Scientist: The target is a HEAT repeat-containing protein from Toxoplasma gondii. What is the site like?

Colleague: It is a mostly helical surface, with exposed aliphatic and aromatic side chains flanked by charged ones. The structures and the effects of mutations all come from computation, not experiment.

Scientist: Here is the target sequence: MHSVSFQPLTTEFGVRWAVEILLPRLRQVFFVGGSGKDSRSNGLDPLASLPQGRPSSSYLERIAVLHAVPKLAGVFSASETENHLLPFLLAALKDEVPNVKFTGAEVVRVMLSSKTLPSTAYTTDEIIPALKSLANDSDVDVRFCSQLALAAARS

The first parent is this 92-residue minibinder: SSEERAEELLEKALEIVRKGYEKSKFPEQREALRLLIRGYLEAEDPDFASVYIRVLARLARSVSEEDAEDALDDLEELVDELVEVRRRVARR

Structure prediction before any mutation:
Amino acid sequence: MHSVSFQPLTTEFGVRWAVEILLPRLRQVFFVGGSGKDSRSNGLDPLASLPQGRPSSSYLERIAVLHAVPKLAGVFSASETENHLLPFLLAALKDEVPNVKFTGAEVVRVMLSSKTLPSTAYTTDEIIPALKSLANDSDVDVRFCSQLALAAARS
Amino acid sequence: SSEERAEELLEKALEIVRKGYEKSKFPEQREALRLLIRGYLEAEDPDFASVYIRVLARLARSVSEEDAEDALDDLEELVDELVEVRRRVARR
């Protein structure tokens, strides 16, 4: 019923709402699965210290969060994108599941095409090197999407 | 409207995901992906529809040819729709 809540609310109210309400929910979906919140976990986090690493989050949920990234980047400033959105991309590029890795690469490509990827040290020192590593990944789809994203970055 | 329909399809797909998509058998995973793809196509987001199409194709390759038959039929139809949506979005 209410696709209205996304499109018409992307005004000034939309950015504050996104930062205060939406992003905490997206972080819970993406990072509850074992992002580095607990570095001393029982075993070798980030791999799987306990089901807490991946107990409630499926790769489809992480991909859904990644879909929000370019949409929010379209209304966020470069600083807000870097501070709030790029950590999702970096985590995706380092995800253990190939479906999440190639989705992260595709999001980088989309953000380059829409000019919403900030040209900052975060991109140069974290995002691009992660993509370069994925260009040598064992998975064919990960290599393909990462190489397309790298090609977009060189153009 | 297409935005309202897209939101409905995406909400249905997310409900399946919350009920344990990764523990589901192939037919249920196929259905969740099909709903996601249609939802993104209705929202005129062909880039993300394409992501889920790739996920469905990878899933179909992981099962027998007999079990994959319906997913392959879905993929043919969904790819045709993807091409049409890309044309519409490009004309804007």

What happens with binder Tyr21 to Trp together with Asp45 to Phe?

Colleague: Both sit in loops. Tyr21 hydrogen-bonds to target Tyr59 and rests against it and Leu60, while Asp45 hydrogen-bonds to target His67 and forms a salt bridge with Lys71. The pair is predicted to diminish binding sharply. The variant has no reliable placement on the target. Losing the tyrosine hydroxyl or the aspartate charge could be responsible, but their effects cannot be separated.

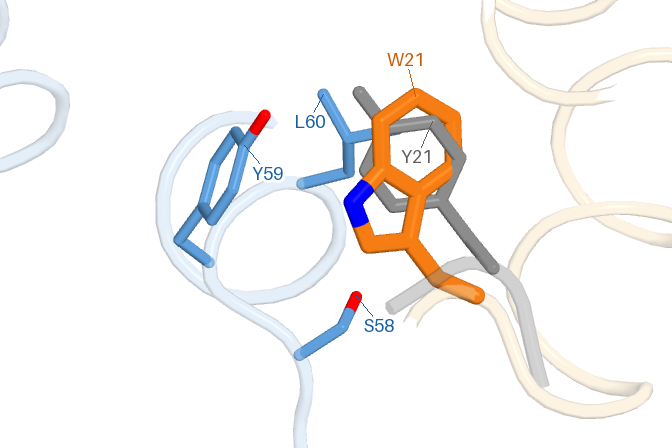
Tyr21 to Trp is overlaid on the parent's pose, with the old side chain gray, the new one orange, and target Ser58, Tyr59 and Leu60 blue. Here and below, any dashes link polar atoms that lie close in one sampled model; the text follows the consensus of the predictions, so the two can differ.

Scientist: What about Glu22 to Lys with Leu33 to Asp?

Colleague: The binder's loop residue Glu22 lies against target Ser58 and Tyr59 and hydrogen-bonds to the Tyr59 backbone. Leu33, in helix 2, touches target Leu60. This variant is predicted to diminish binding greatly, and its docking is uncertain. A carboxylate beside a greasy leucine is probably costly, though the charge reversal at position 22 may also contribute.

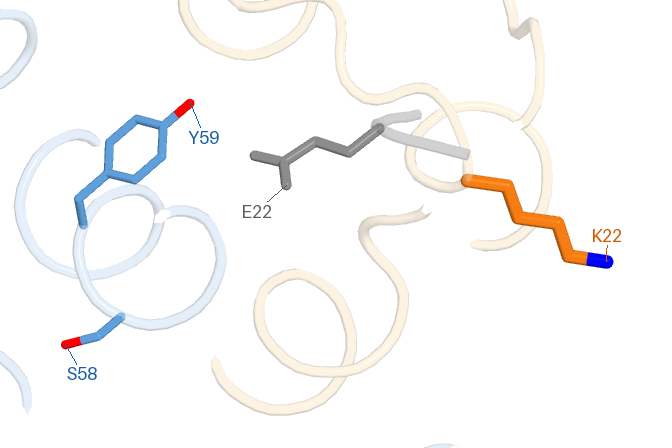
Glu22 to Lys is shown beside target Ser58 and Tyr59.

Scientist: And binder Arg38 to Glu on its own?

Colleague: Arg38 is in helix 2 and has no lasting contact with the target. The mutation is predicted to diminish binding severely, leaving no dependable model of the complex. The contacts don't explain this. Reversing the charge might disturb the binder's own fold.

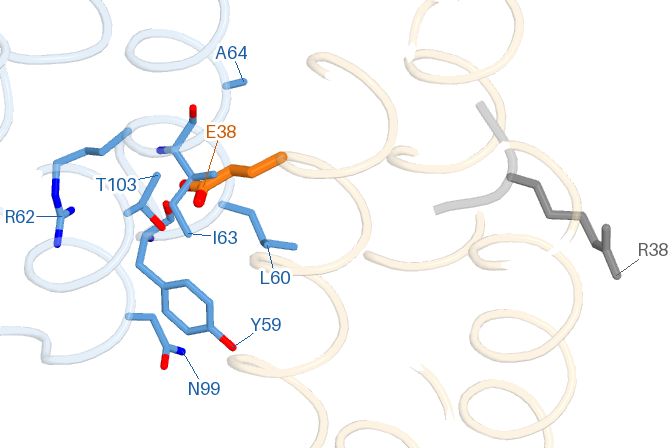
Arg38 to Glu is laid onto the parent's pose, with target residues including Tyr59, Leu60 and Ile63.

Scientist: How does Val55 to Asn fare?

Colleague: Val55, on the binder's helix 3, nestles among target Tyr59, Asn99 and Phe102. Asparagine here is predicted to diminish binding by a wide margin. No clear binding mode emerges. Its amide would likely give up water between two aromatic rings without finding good hydrogen bonds in return.

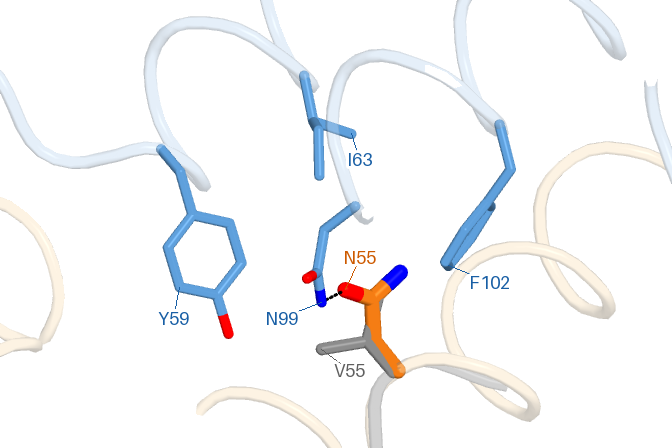
Val55 to Asn appears among target Tyr59, Ile63, Asn99 and Phe102.

Scientist: Suppose Glu22 to Met comes with Arg58 to Asp.

Colleague: Binder Glu22 has that hydrogen bond to the target's Tyr59 backbone. Arg58, in helix 3, forms salt bridges with target Asp139 and Asp141, hydrogen-bonds to Asn99 and leans on Phe102. Together the mutations are predicted to diminish binding steeply, and the new contacts are unresolved. An aspartate facing two others should be repelled, but methionine also gives up the glutamate's polar end, so neither takes the blame alone.

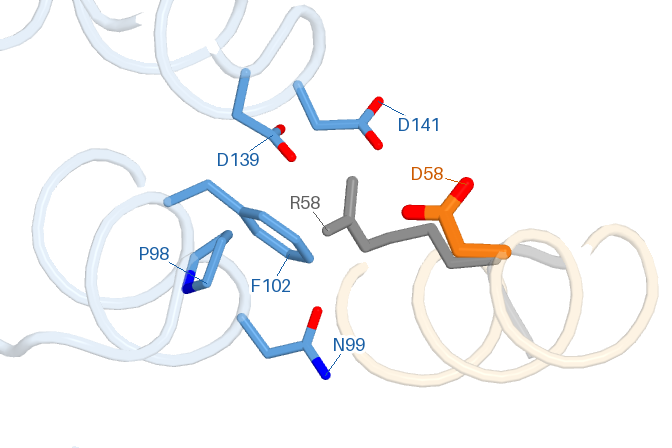
Arg58 to Asp is superimposed on the parent's pose near target Asn99, Phe102, Asp139 and Asp141.

Scientist: What does Arg58 to Trp do by itself?

Colleague: It replaces the same binder arginine, which reaches both the target's aspartates and Phe102. It is predicted to diminish binding greatly, with no trustworthy fit to the target. Tryptophan could in principle stack on phenylalanine, but that apparently cannot replace the charge pairing.

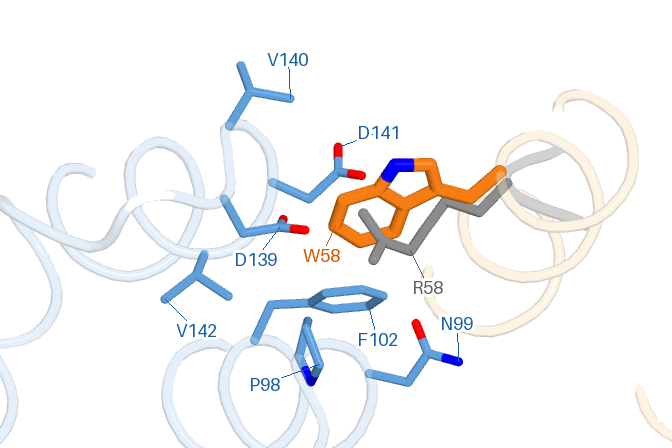
Arg58 to Trp is set on the parent's pose beside target Asn99, Phe102, Asp139 and Asp141.

Scientist: And Arg18 to Glu?

Colleague: Arg18, in the binder's helix 1, only grazes target Glu61. Glutamate is predicted to diminish binding sharply. The binder's position becomes uncertain. Repulsion from Glu61 is conceivable, although so faint a contact hardly accounts for so large an effect.

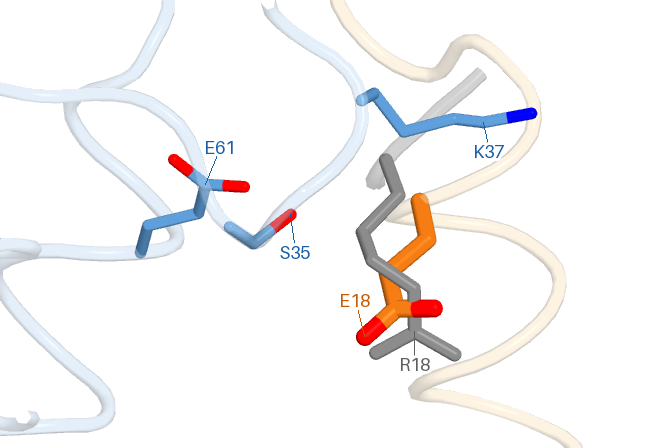
Arg18 to Glu is drawn with target Ser35, Lys37 and Glu61.

Scientist: How about Glu4 to Asp plus Arg54 to Lys?

Colleague: Binder Glu4, in helix 1, makes no regular target contact. Arg54, in helix 3, lies against target Phe102 and forms a salt bridge with Asp141. The combination is predicted to diminish binding heavily, and gives no convincing complex. Both charges are kept, so arginine's reach and flat guanidinium group may matter. Aspartate also suits helices less than glutamate does, and this variant cannot tell the two apart.

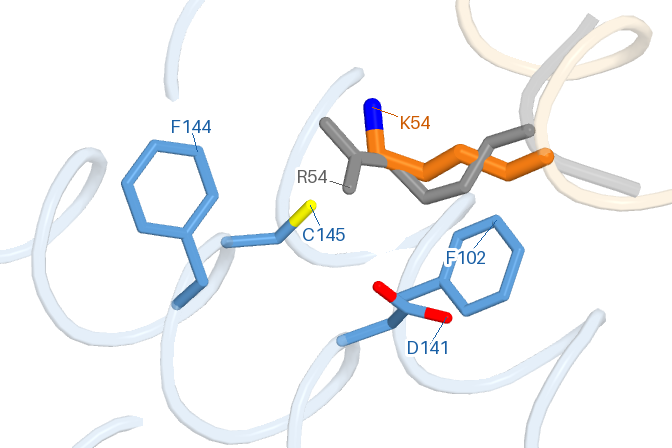
Arg54 to Lys is shown with target Phe102, Asp141, Phe144 and Cys145.

Scientist: What of Arg58 to Ile?

Colleague: The parent is still the starting design, where Arg58 meets target Asn99, Phe102, Asp139 and Asp141. Isoleucine is predicted to diminish binding severely, again without a settled placement. As with tryptophan, a hydrophobic side chain seems a poor substitute for a long, positive one at this acidic patch.

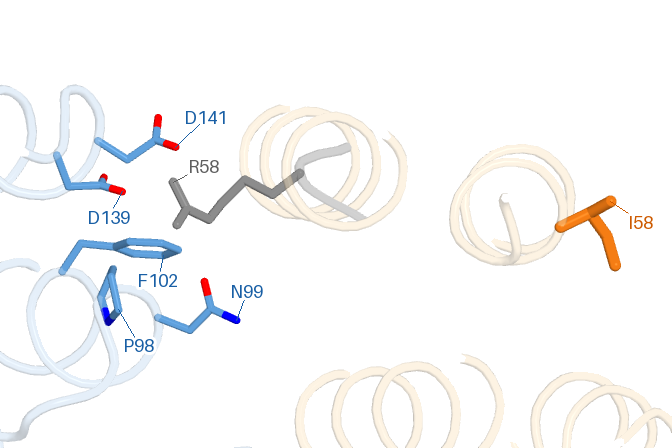
Arg58 to Ile is overlaid on the parent's pose near target Asn99, Phe102, Asp139 and Asp141.

Scientist: And Arg18 to Phe?

Colleague: That replaces the binder arginine that brushes target Glu61. It is predicted to diminish binding greatly, and the docking is unreliable. Phenylalanine is neutral, so repulsion cannot explain both mutations here. Losing the arginine is what they share, and it may help through long-range attraction or by stabilizing the binder.

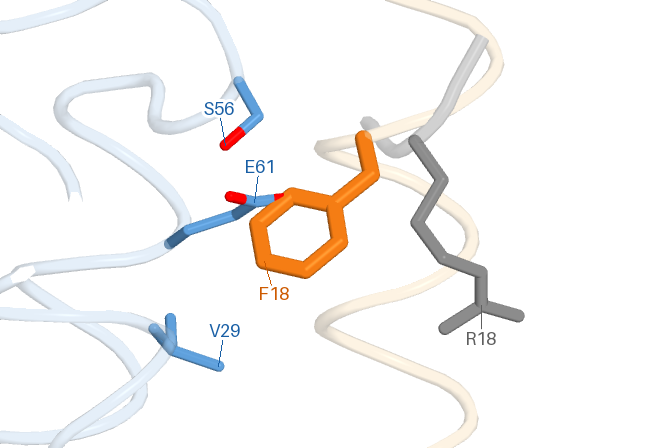
Arg18 to Phe is laid onto the parent's pose with target Val29, Ser56 and Glu61.

Scientist: What happens with Ser24 to Leu and Leu41 to Ile?

Colleague: Ser24 is in a binder loop and Leu41 in helix 2, and neither consistently touches the target. The pair is predicted to boost binding greatly, so this variant becomes the parent. The new side chains make no lasting target contact either, and binder Val17 loses its contact with target Leu60. The contacts therefore don't explain the gain. The binder may hold its shape better, but neither mutation can be credited individually.

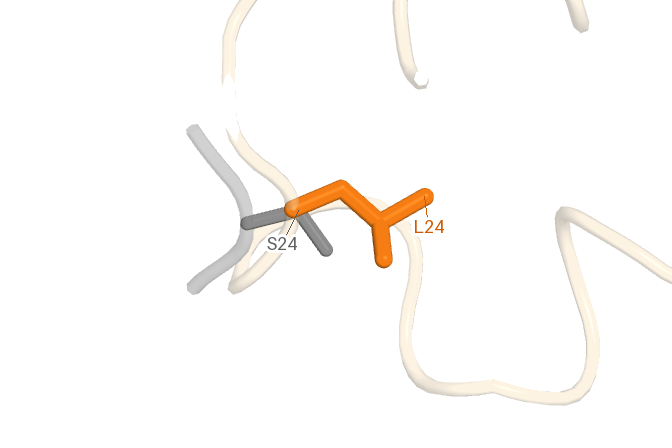
Ser24 to Leu is shown with no target residue near enough to draw.

Scientist: On that parent, what does Gly20 to Asn do?

Colleague: Gly20 sits in the binder loop just before Tyr21, without a persistent target contact. The mutation is predicted to diminish binding sharply. Asparagine doesn't engage the target either, while binder Val17 regains target Leu60, so the contacts offer no clear cause. Glycine may allow a backbone turn or tight packing that a larger residue disrupts.

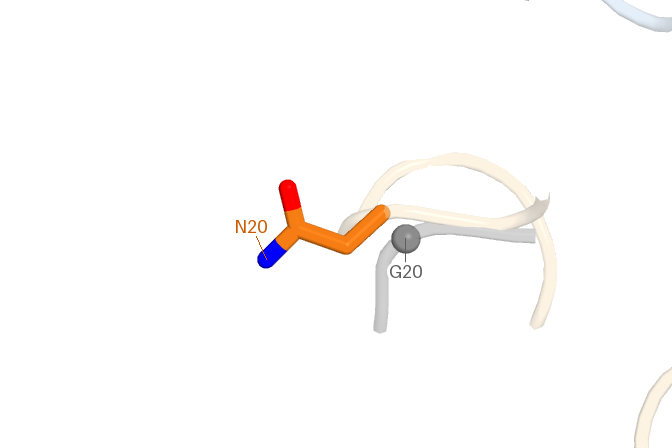
Gly20 to Asn appears with no target residue in drawing range.

Scientist: And Leu14 to Tyr?

Colleague: Leu14, in the binder's helix 1, has no stable contact with the target. Tyrosine is predicted to boost binding, and it joins Leu24 and Ile41 in the new parent. It settles against target Ala64, and binder Val17 again touches target Leu60. The longer ring probably fills space over the small alanine. The Val17 contact is a weaker explanation, since it also returns with Gly20 to Asn.

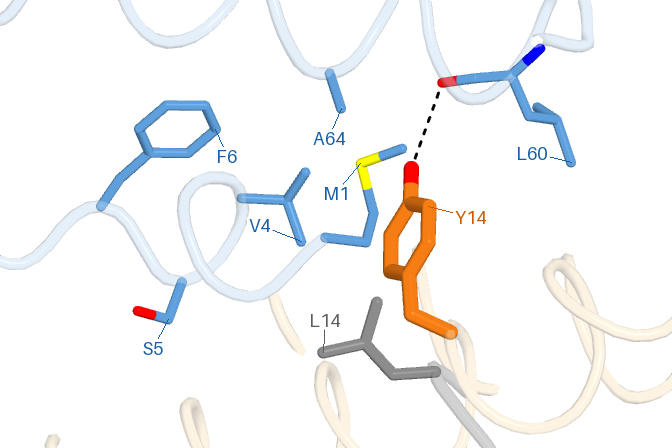
Leu14 to Tyr is shown with target residues including Val4, Leu60 and Ala64.

Scientist: What about Glu22 to Ala with Arg58 to Trp?

Colleague: In this parent, Glu22 still meets target Ser58 and Tyr59, and Arg58 still bridges target Asp139 and Asp141. These mutations are predicted to diminish binding steeply, with no credible bound arrangement. That agrees with Arg58 to Trp alone in the starting design, so the lost salt bridges are a likely cause. The alanine's share is unknown.

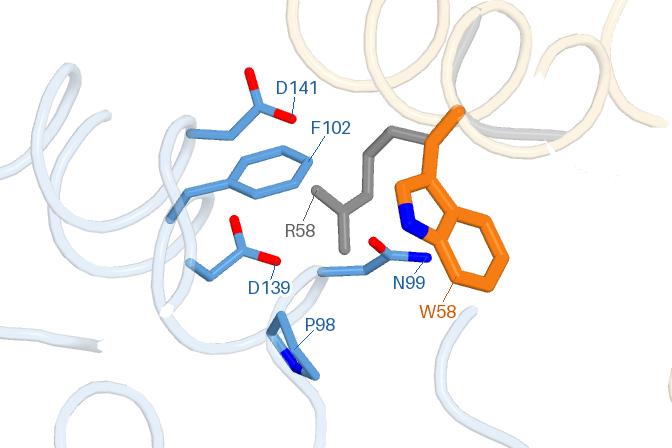
Arg58 to Trp is superimposed on the parent's pose by target Asn99, Phe102, Asp139 and Asp141.

Scientist: And Leu36 to Val?

Colleague: Leu36, in the binder's helix 2, presses against target Leu60. Valine is predicted to diminish binding severely, and where the binder would sit is unclear. The shorter side chain may leave a gap beside Leu60, and its branching near the backbone is less favorable in a helix.

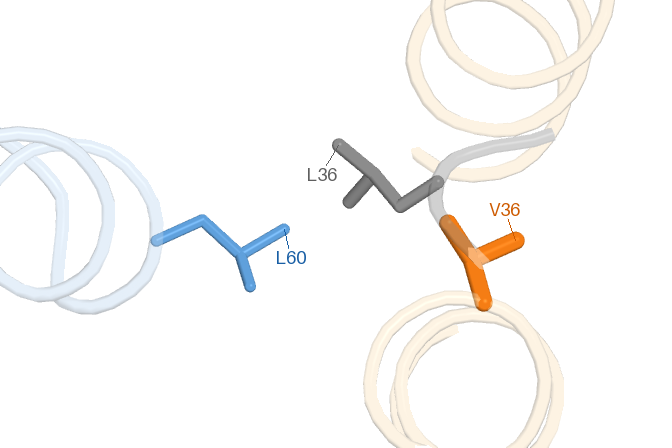
Leu36 to Val is set on the parent's pose next to target Leu60.

Scientist: Which design is best overall?

Colleague: The one carrying Leu14 to Tyr, Ser24 to Leu and Leu41 to Ile. That set is predicted to boost binding greatly over the start, and the interface is modelled with confidence. Its sequence is: SSEERAEELLEKAYEIVRKGYEKLKFPEQREALRLLIRGYIEAEDPDFASVYIRVLARLARSVSEEDAEDALDDLEELVDELVEVRRRVARR

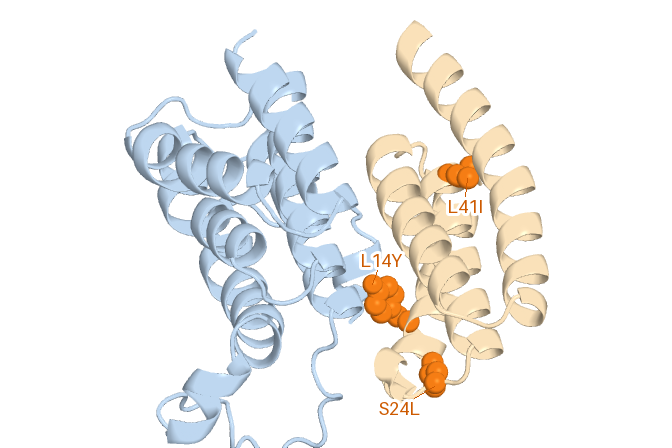
The whole final complex shows the target in pale blue and the binder in pale orange, with side chains changed from the start as orange spheres.

Scientist: So what does this target want from a binder?

Colleague: The predictions favor a hydrophobic center with matched charges around it. Binder Val17, Tyr21, Leu33, Leu36 and Tyr52 surround target Leu60, with leucine preferred over valine at 36. Nonpolar Val55 fits against target Tyr59 and Phe102, and Tyr14 reaches target Ala64. Binder Tyr40, Phe48 and Val51 extend the packing toward target His67 and Thr103, though no variant tests them.

At the edges, the models favor Arg58, and probably Arg54, facing the target's Asp139 and Asp141 patch. Binder Asp45 pairs with target His67 and Lys71, and Glu22 with the target's Tyr59 backbone, though neither is mutated alone. Beyond the main contacts, they favor keeping binder Arg18, Gly20 and Arg38, with Leu24 and Ile41 as a pair. They argue against polar or shortened side chains in the center, against replacing the arginines at the acidic patch, and against assuming that a residue is free to change because it doesn't touch the target.